The target is a glyoxalase from Telmatospirillum siberiense.

Target sequence: MRILNILVRRYLPLDRFDETVAFHETLIGQKARLRFDYPQHQLKLAQVASILFIGGTEASLAPFIATQATFLVDDIQAFAVHLPAIGAEVLEAPKPVPTGWNMLVRHPDGMRVEYVEHRDKHPADRLPDEVYPERVFT

Starting binder: VNADLVDIVEEQVYEEIEEDPDADSDDLIYLAYSIVEFIGFYMGFDDDESEELEELFKKIRSLR

Structure prediction before any mutation:
């Protein structure tokens, strides 16, 4: 079982969204790969590299705000067994969604993380999933 | 929520085709998956919405 990608969620007021996204595009040297408005729900979304920016009002952000990251994984069922054994709590068990399966987990430090498995695994599932176990950190 | 999400996914895919003519169907489906995942938890999915999204993914794969 492997973590393929990690997306950090950054929640923002609507009036700070555009400037914050632009700052990170310039800093990172990449344009947002996903950017759209969802005005029916008072949300704006953008992804720059591994950062998911979610802009909204206090009310529109309320369902999302407790979730701090999304971990893309190769085998969500294996993680559902493993995580409780190492001190995490599965808040919502793996369930089917159109893209595959997701579950909600609280890590021992209190971090809430959405775990996602894609039904169709793809090389564009970002970050060096094939090198995570072998990555050398200095 | 239902029709809005499908429309958003399709709109973003067509915008990506205009912005990156070299994007293949795998790149486009990854974009579609990202949109569904980022807001789908908040909205939930009923059987009709799930079926519409799965048909849209098939359509996206056939664009290239």
């Amino acid at each position: 079982m492997r973590i393929l990608n990690i997306l950090v969620r950054r929640y923002l007021p609507l009036d700070r969204f555009d400037e914050t996204v632009a700052f990170h595009e310039t800093l990172i040297g990449q344009k947002a790969r996903l950017r759209f408005d969802y005005p029916q729900h008072q949300l704006k979304l953008a992804q720059v590299a591994s950062i998911l920016f979610i802009g909204g009002t206090e009310a529109s952000l309320a369902p999302f705000i407790a979730t701090q990251a999304t971990f893309l994984v190769d085998d969500i069922q294996a993680f559902a067994v493993h995580l409780p054994a190492i001190g995490a709590e599965v808040l919502e068990a793996p369930k089917p969604v159109p893209t595959g399966w997701n579950m909600l987990v609280r890590h021992p430090d209190g971090m809430r993380v959405e775990y996602v498995e894609h039904r169709d695994k793809h090389p564009a599932d970002r970050l060096p999933d094939e090198v995570y176990p072998e990555r050398v950190f200095t | 929520v239902n029709a809005d999400l499908v429309d958003i996914v399709e709109e973003q895919v067509y915008e990506e085709i205009e912005e990156d003519p070299d994007a293949d169907s795998d790149d486009l489906i990854y974009l579609a998956y990202s949109i569904v995942e980022f807001i789908g938890f908040y909205m939930g999915f009923d059987d009709d919405e799930s079926e519409e999204l799965e048909e849209l993914f098939k359509k996206i794969r056939s664009l290239r």

Every structure here was computed rather than measured, so read each effect on binding as a prediction.

The way I see it, Y42L was a non-event for predicted binding. The tyrosine, on the binder's second helix, had rested against target P63 and F64. Leucine kept F64 and traded P63 for T67, so a smaller hydrophobic side chain apparently sufficed here. The starting binder remained the parent sequence.

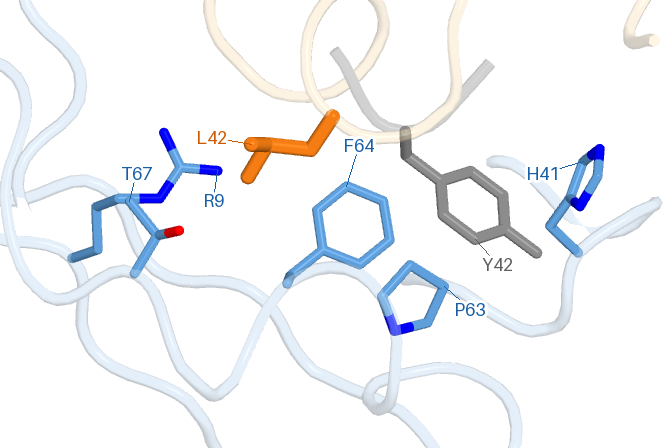
Y42L near target P63, F64 and T67, with the old side chain in gray, the new one in orange and target residues in blue. These views use one predicted model apiece and draw its polar contacts as dashes; a bond that most other predictions lack is treated as absent in the text.

The F38I variant brought no predicted gain or loss, and was not kept. In the same helix, phenylalanine had touched target L7, L34 and L52, while isoleucine touched L45 and L52. One set of greasy contacts seemed about as good as the other.

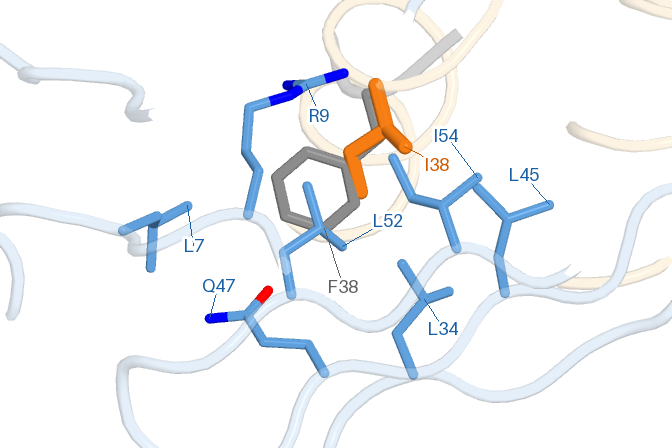
F38I among target L7, L34, L45 and L52.

F41E was a large gain for predicted binding. This second-helix phenylalanine had only grazed target N102, L104 and E114. Glutamate formed a salt bridge with target R9 and leaned on F64, and that charge pairing probably outweighed any repulsion from target E114 nearby. Binder F38 also picked up target F36 and K44. This variant became the parent sequence.

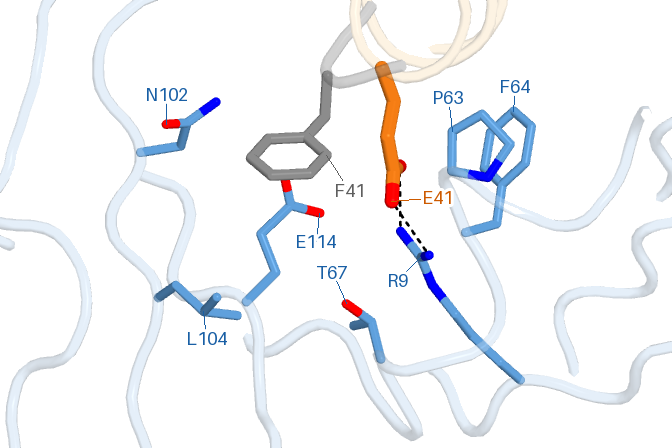
F41E with target R9, F64, N102, L104 and E114.

Tried on this new background, the F38I variant was expected to lose a great deal of affinity. The ring now sat among target F36, L43, K44, L45, I54 and F64, and isoleucine reached only L45 and F64. The earlier tolerance had not carried over, presumably because the ring now filled a site that a smaller side chain could not.

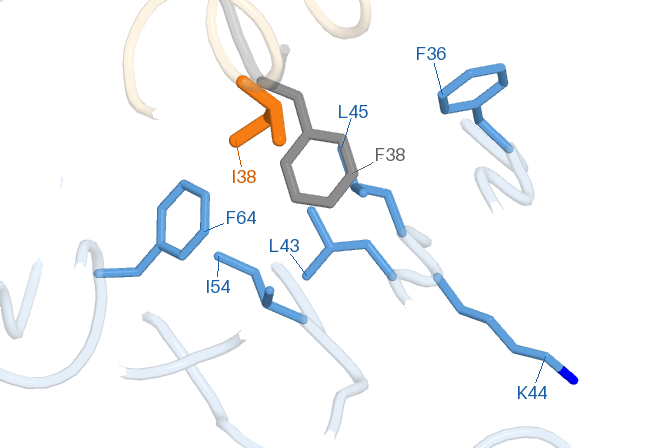
F38I among target F36, L43, K44, L45, I54 and F64.

With E41Y, modelled binding deteriorated sharply versus the parent sequence. The salt bridge to target R9 disappeared and the binder shifted, with tyrosine lying against target V97 and P98 and hydrogen bonding to T99. Both aromatics tried here fared far worse than glutamate, which suggested that the charge mattered more than bulk.

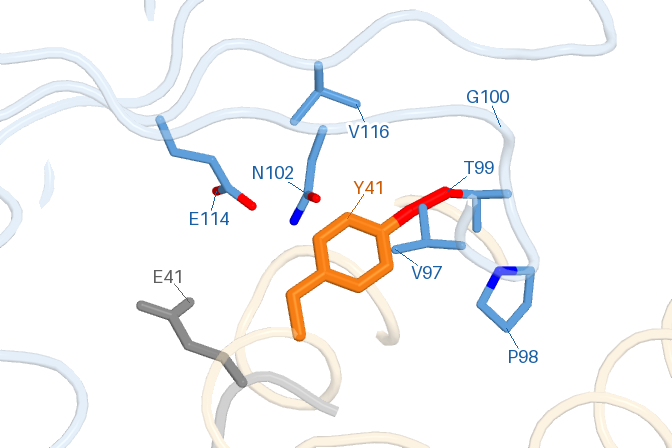
E41Y beside target V97, P98 and T99.

With I35M, the modelled complex seemed more loosely bound. Both side chains met target F36 from the second helix, though binder F38 lost touch with target K44. The long, flexible methionine may have fitted less neatly than a beta-branched residue, but the contacts did not settle the cause.

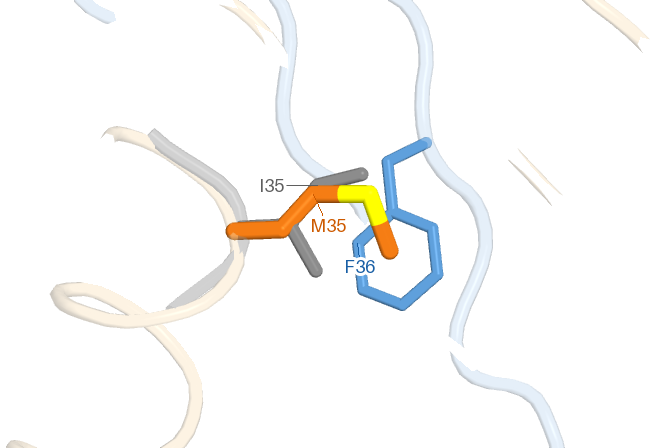
I35M next to target F36.

As I read it, F38L was a big loss for predicted binding. Like isoleucine, leucine held on to target L45 and F64 but gave up F36, L43, K44 and I54. Moving the branch point did not help, so the missing ingredient was likely the broad aromatic ring.

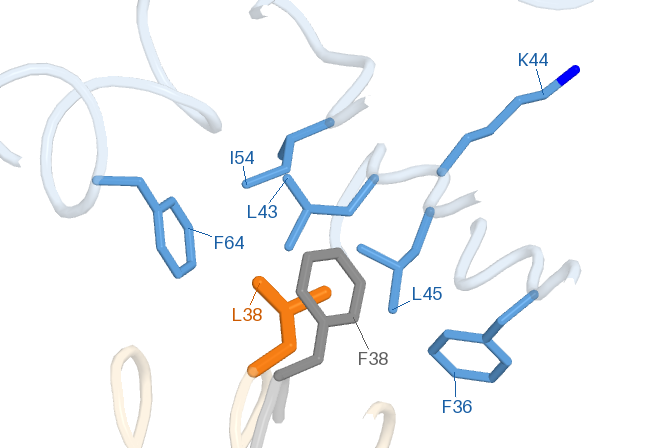
F38L among target F36, L43, K44, L45, I54 and F64.

The D26A variant was a keeper, predicted to bind the target better. Aspartate, near the start of the second helix, had touched target P123, whereas alanine sat against H122. Around it, binder D27 gained a hydrogen bond to target H122, binder I29 met target D120, and binder Y30 met target H118. Shedding a charge may have let this end settle against the target's acid-bearing loop. The parent sequence now carried F41E+D26A.

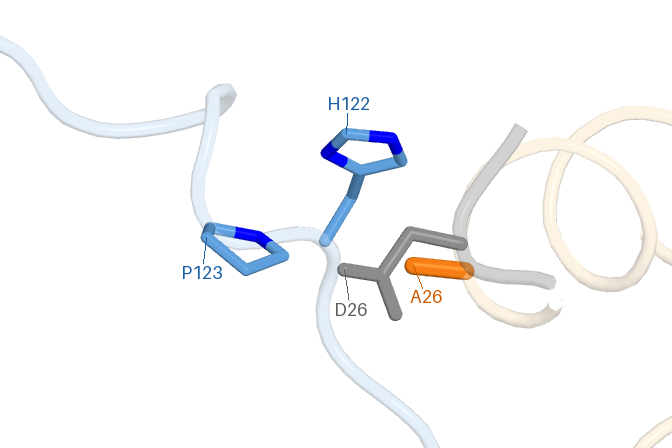
D26A beside target H122 and P123.

L53D was a heavy loss for computed binding. Leucine, on the binder's third helix, had packed against target P98. Aspartate found no stable partner, and the binder docked differently. A carboxylate is a poor match for a proline ring, and it may also have disturbed the packing of the binder's own helices.

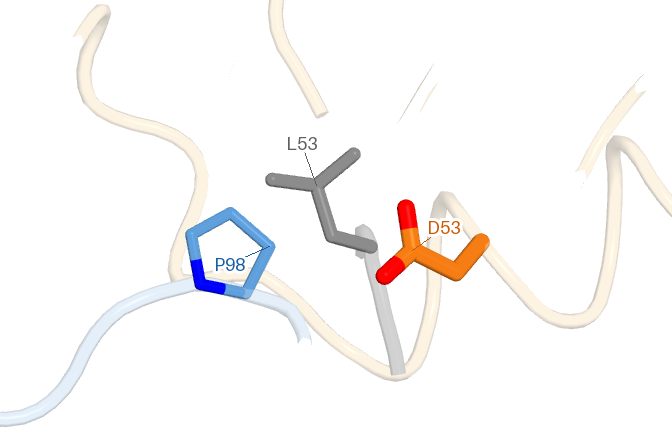
L53D near target P98.

The I29L variant was expected to keep roughly the affinity of the parent sequence, which stayed in place. Either isomer rested on target D120 from the second helix, so the exact shape seemed unimportant. Binder Y33 lost its hydrogen bond to that residue's backbone at no evident cost.

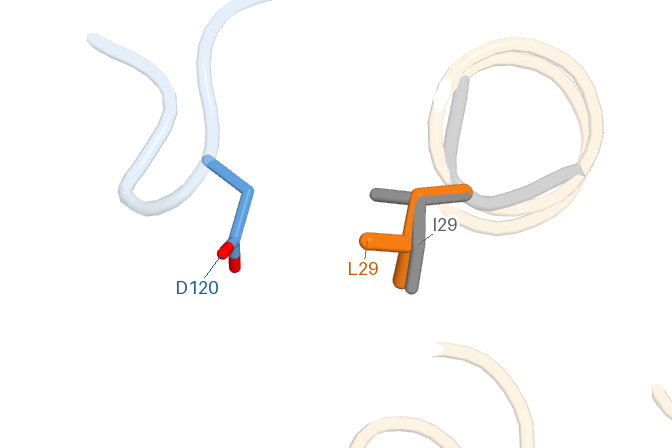
I29L next to target D120.

With I39T, predicted binding fell far below that of the parent sequence. Isoleucine in the second helix had packed against target F36 and Y38. Threonine stayed on Y38 and even hydrogen bonded to it, but lost F36, and binder D27, I29 and Y30 each lost a contact farther away. The new polar bond evidently could not replace hydrophobic packing.

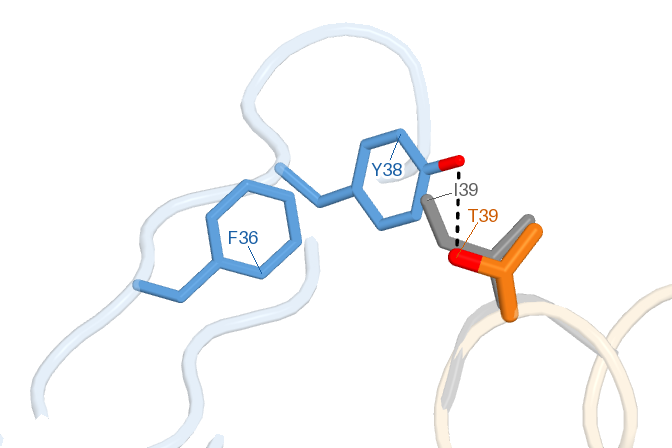
I39T with target F36 and Y38.

With Y42N, the modelled complex seemed much more loosely bound. By now the tyrosine lay against target H41, L43, S60, P63 and F64, of which asparagine retained only P63. Since leucine had been tolerated, albeit in the starting binder, the likely problem was a short, polar side chain on a largely nonpolar patch.

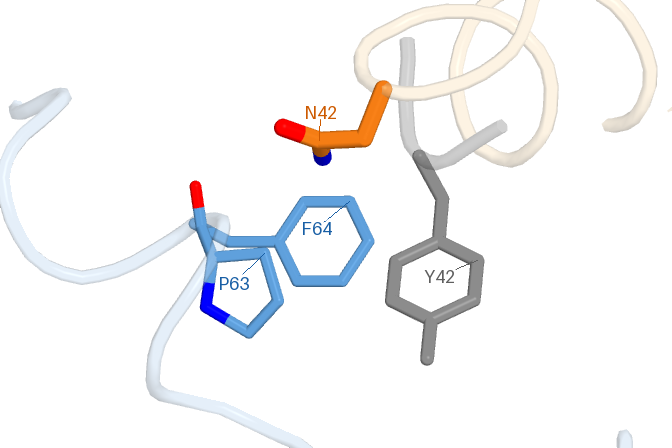
Y42N near target P63 and F64, with the old binder laid onto the new pose.

To my eye, I35V made no real difference to predicted binding, and the parent sequence stood. Valine touched target F36 just as isoleucine had. Set beside the methionine result, this hinted that a compact, beta-branched side chain was enough.

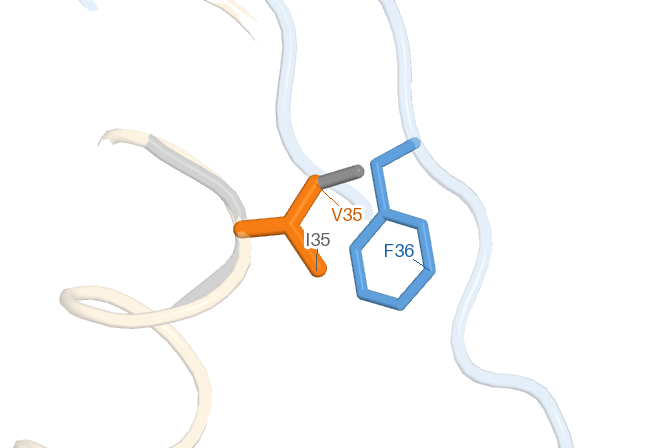
I35V next to target F36.

The Y30F variant was one to drop, predicted to bind the target worse. This second-helix tyrosine had hydrogen bonded to target R33 and Q47 while packing against them and against L34, H118 and H122. Phenylalanine lost those bonds and both histidines, picking up target A124 instead. The hydroxyl probably held the ring in position.

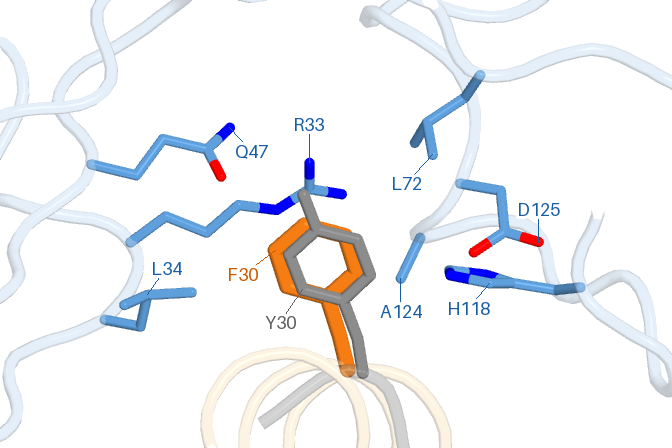
Y30F among target R33, L34, Q47, H118 and A124.

Y33G was a major loss for modelled binding. One helical turn along, this tyrosine had packed against target T99, H118 and D120, hydrogen bonding to both the side chain and backbone of D120. Glycine hardly reached T99. Losing the ring and hydroxyl together likely explained it, though glycine also tends to destabilize helices.

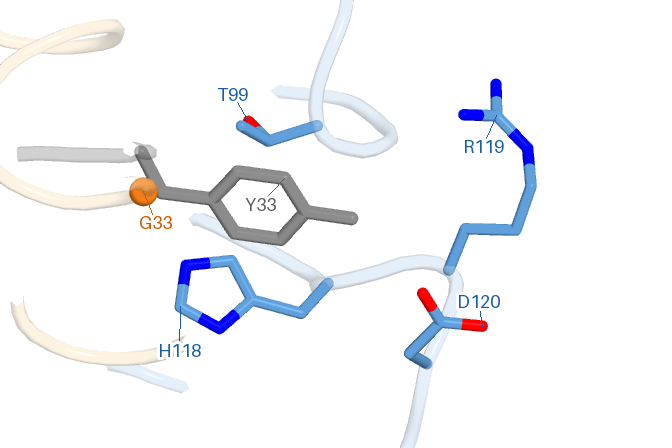
Y33G with target T99, H118 and D120.

The Y42K variant was expected to lose much of its affinity. It could not be placed reliably on the target, so I could not say what replaced tyrosine's contacts with target H41, L43, S60, P63 and F64. A charged tip plausibly suited that patch no better than asparagine's amide had.

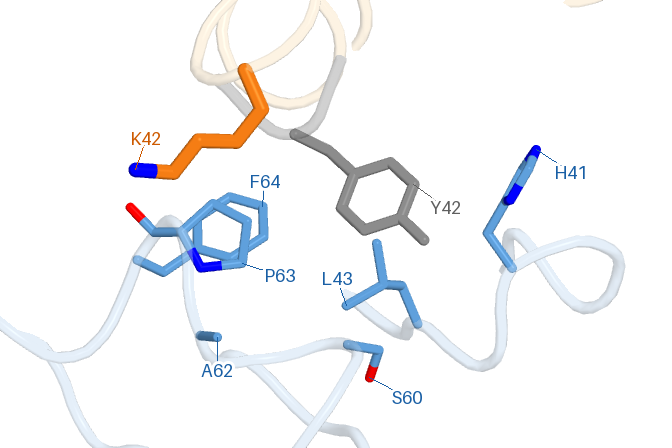
Y42K near target H41, L43, S60, P63 and F64, with the variant laid onto the earlier design's pose.

The best design overall was F41E+D26A, which had a confidently modelled interface and was predicted to bind far better than the starting binder.

Final binder: VNADLVDIVEEQVYEEIEEDPDADSADLIYLAYSIVEFIGEYMGFDDDESEELEELFKKIRSLR

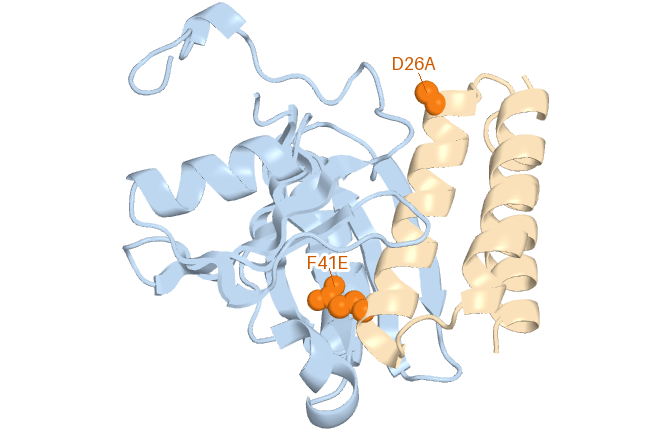
The whole final complex, with the target in pale blue, the binder in pale orange and the side chains changed from the start as orange spheres.

For this target, the predictions favored a binder whose second helix carried most of the interface. They called for glutamate at binder position 41 to pair with target R9, and phenylalanine at 38 to fill the site around target F36, L45 and F64. Binder positions 39 and 42 needed hydrophobic bulk, supplied by isoleucine and tyrosine, as did the leucine at 53 against target P98. Tyrosines at binder 30 and 33 combined packing with hydrogen bonds, the former to target R33 and Q47 and the latter to target D120. Alanine beat aspartate at binder 26, while 29 accepted isoleucine or leucine and 35 accepted isoleucine or valine.

The swaps to avoid, going by the predictions, were aromatics at binder 41, smaller aliphatics at 38 once E41 was present, polar or charged replacements at 39, 42 and 53, methionine at 35, and stripping the hydroxyl from 30 or the side chain from 33.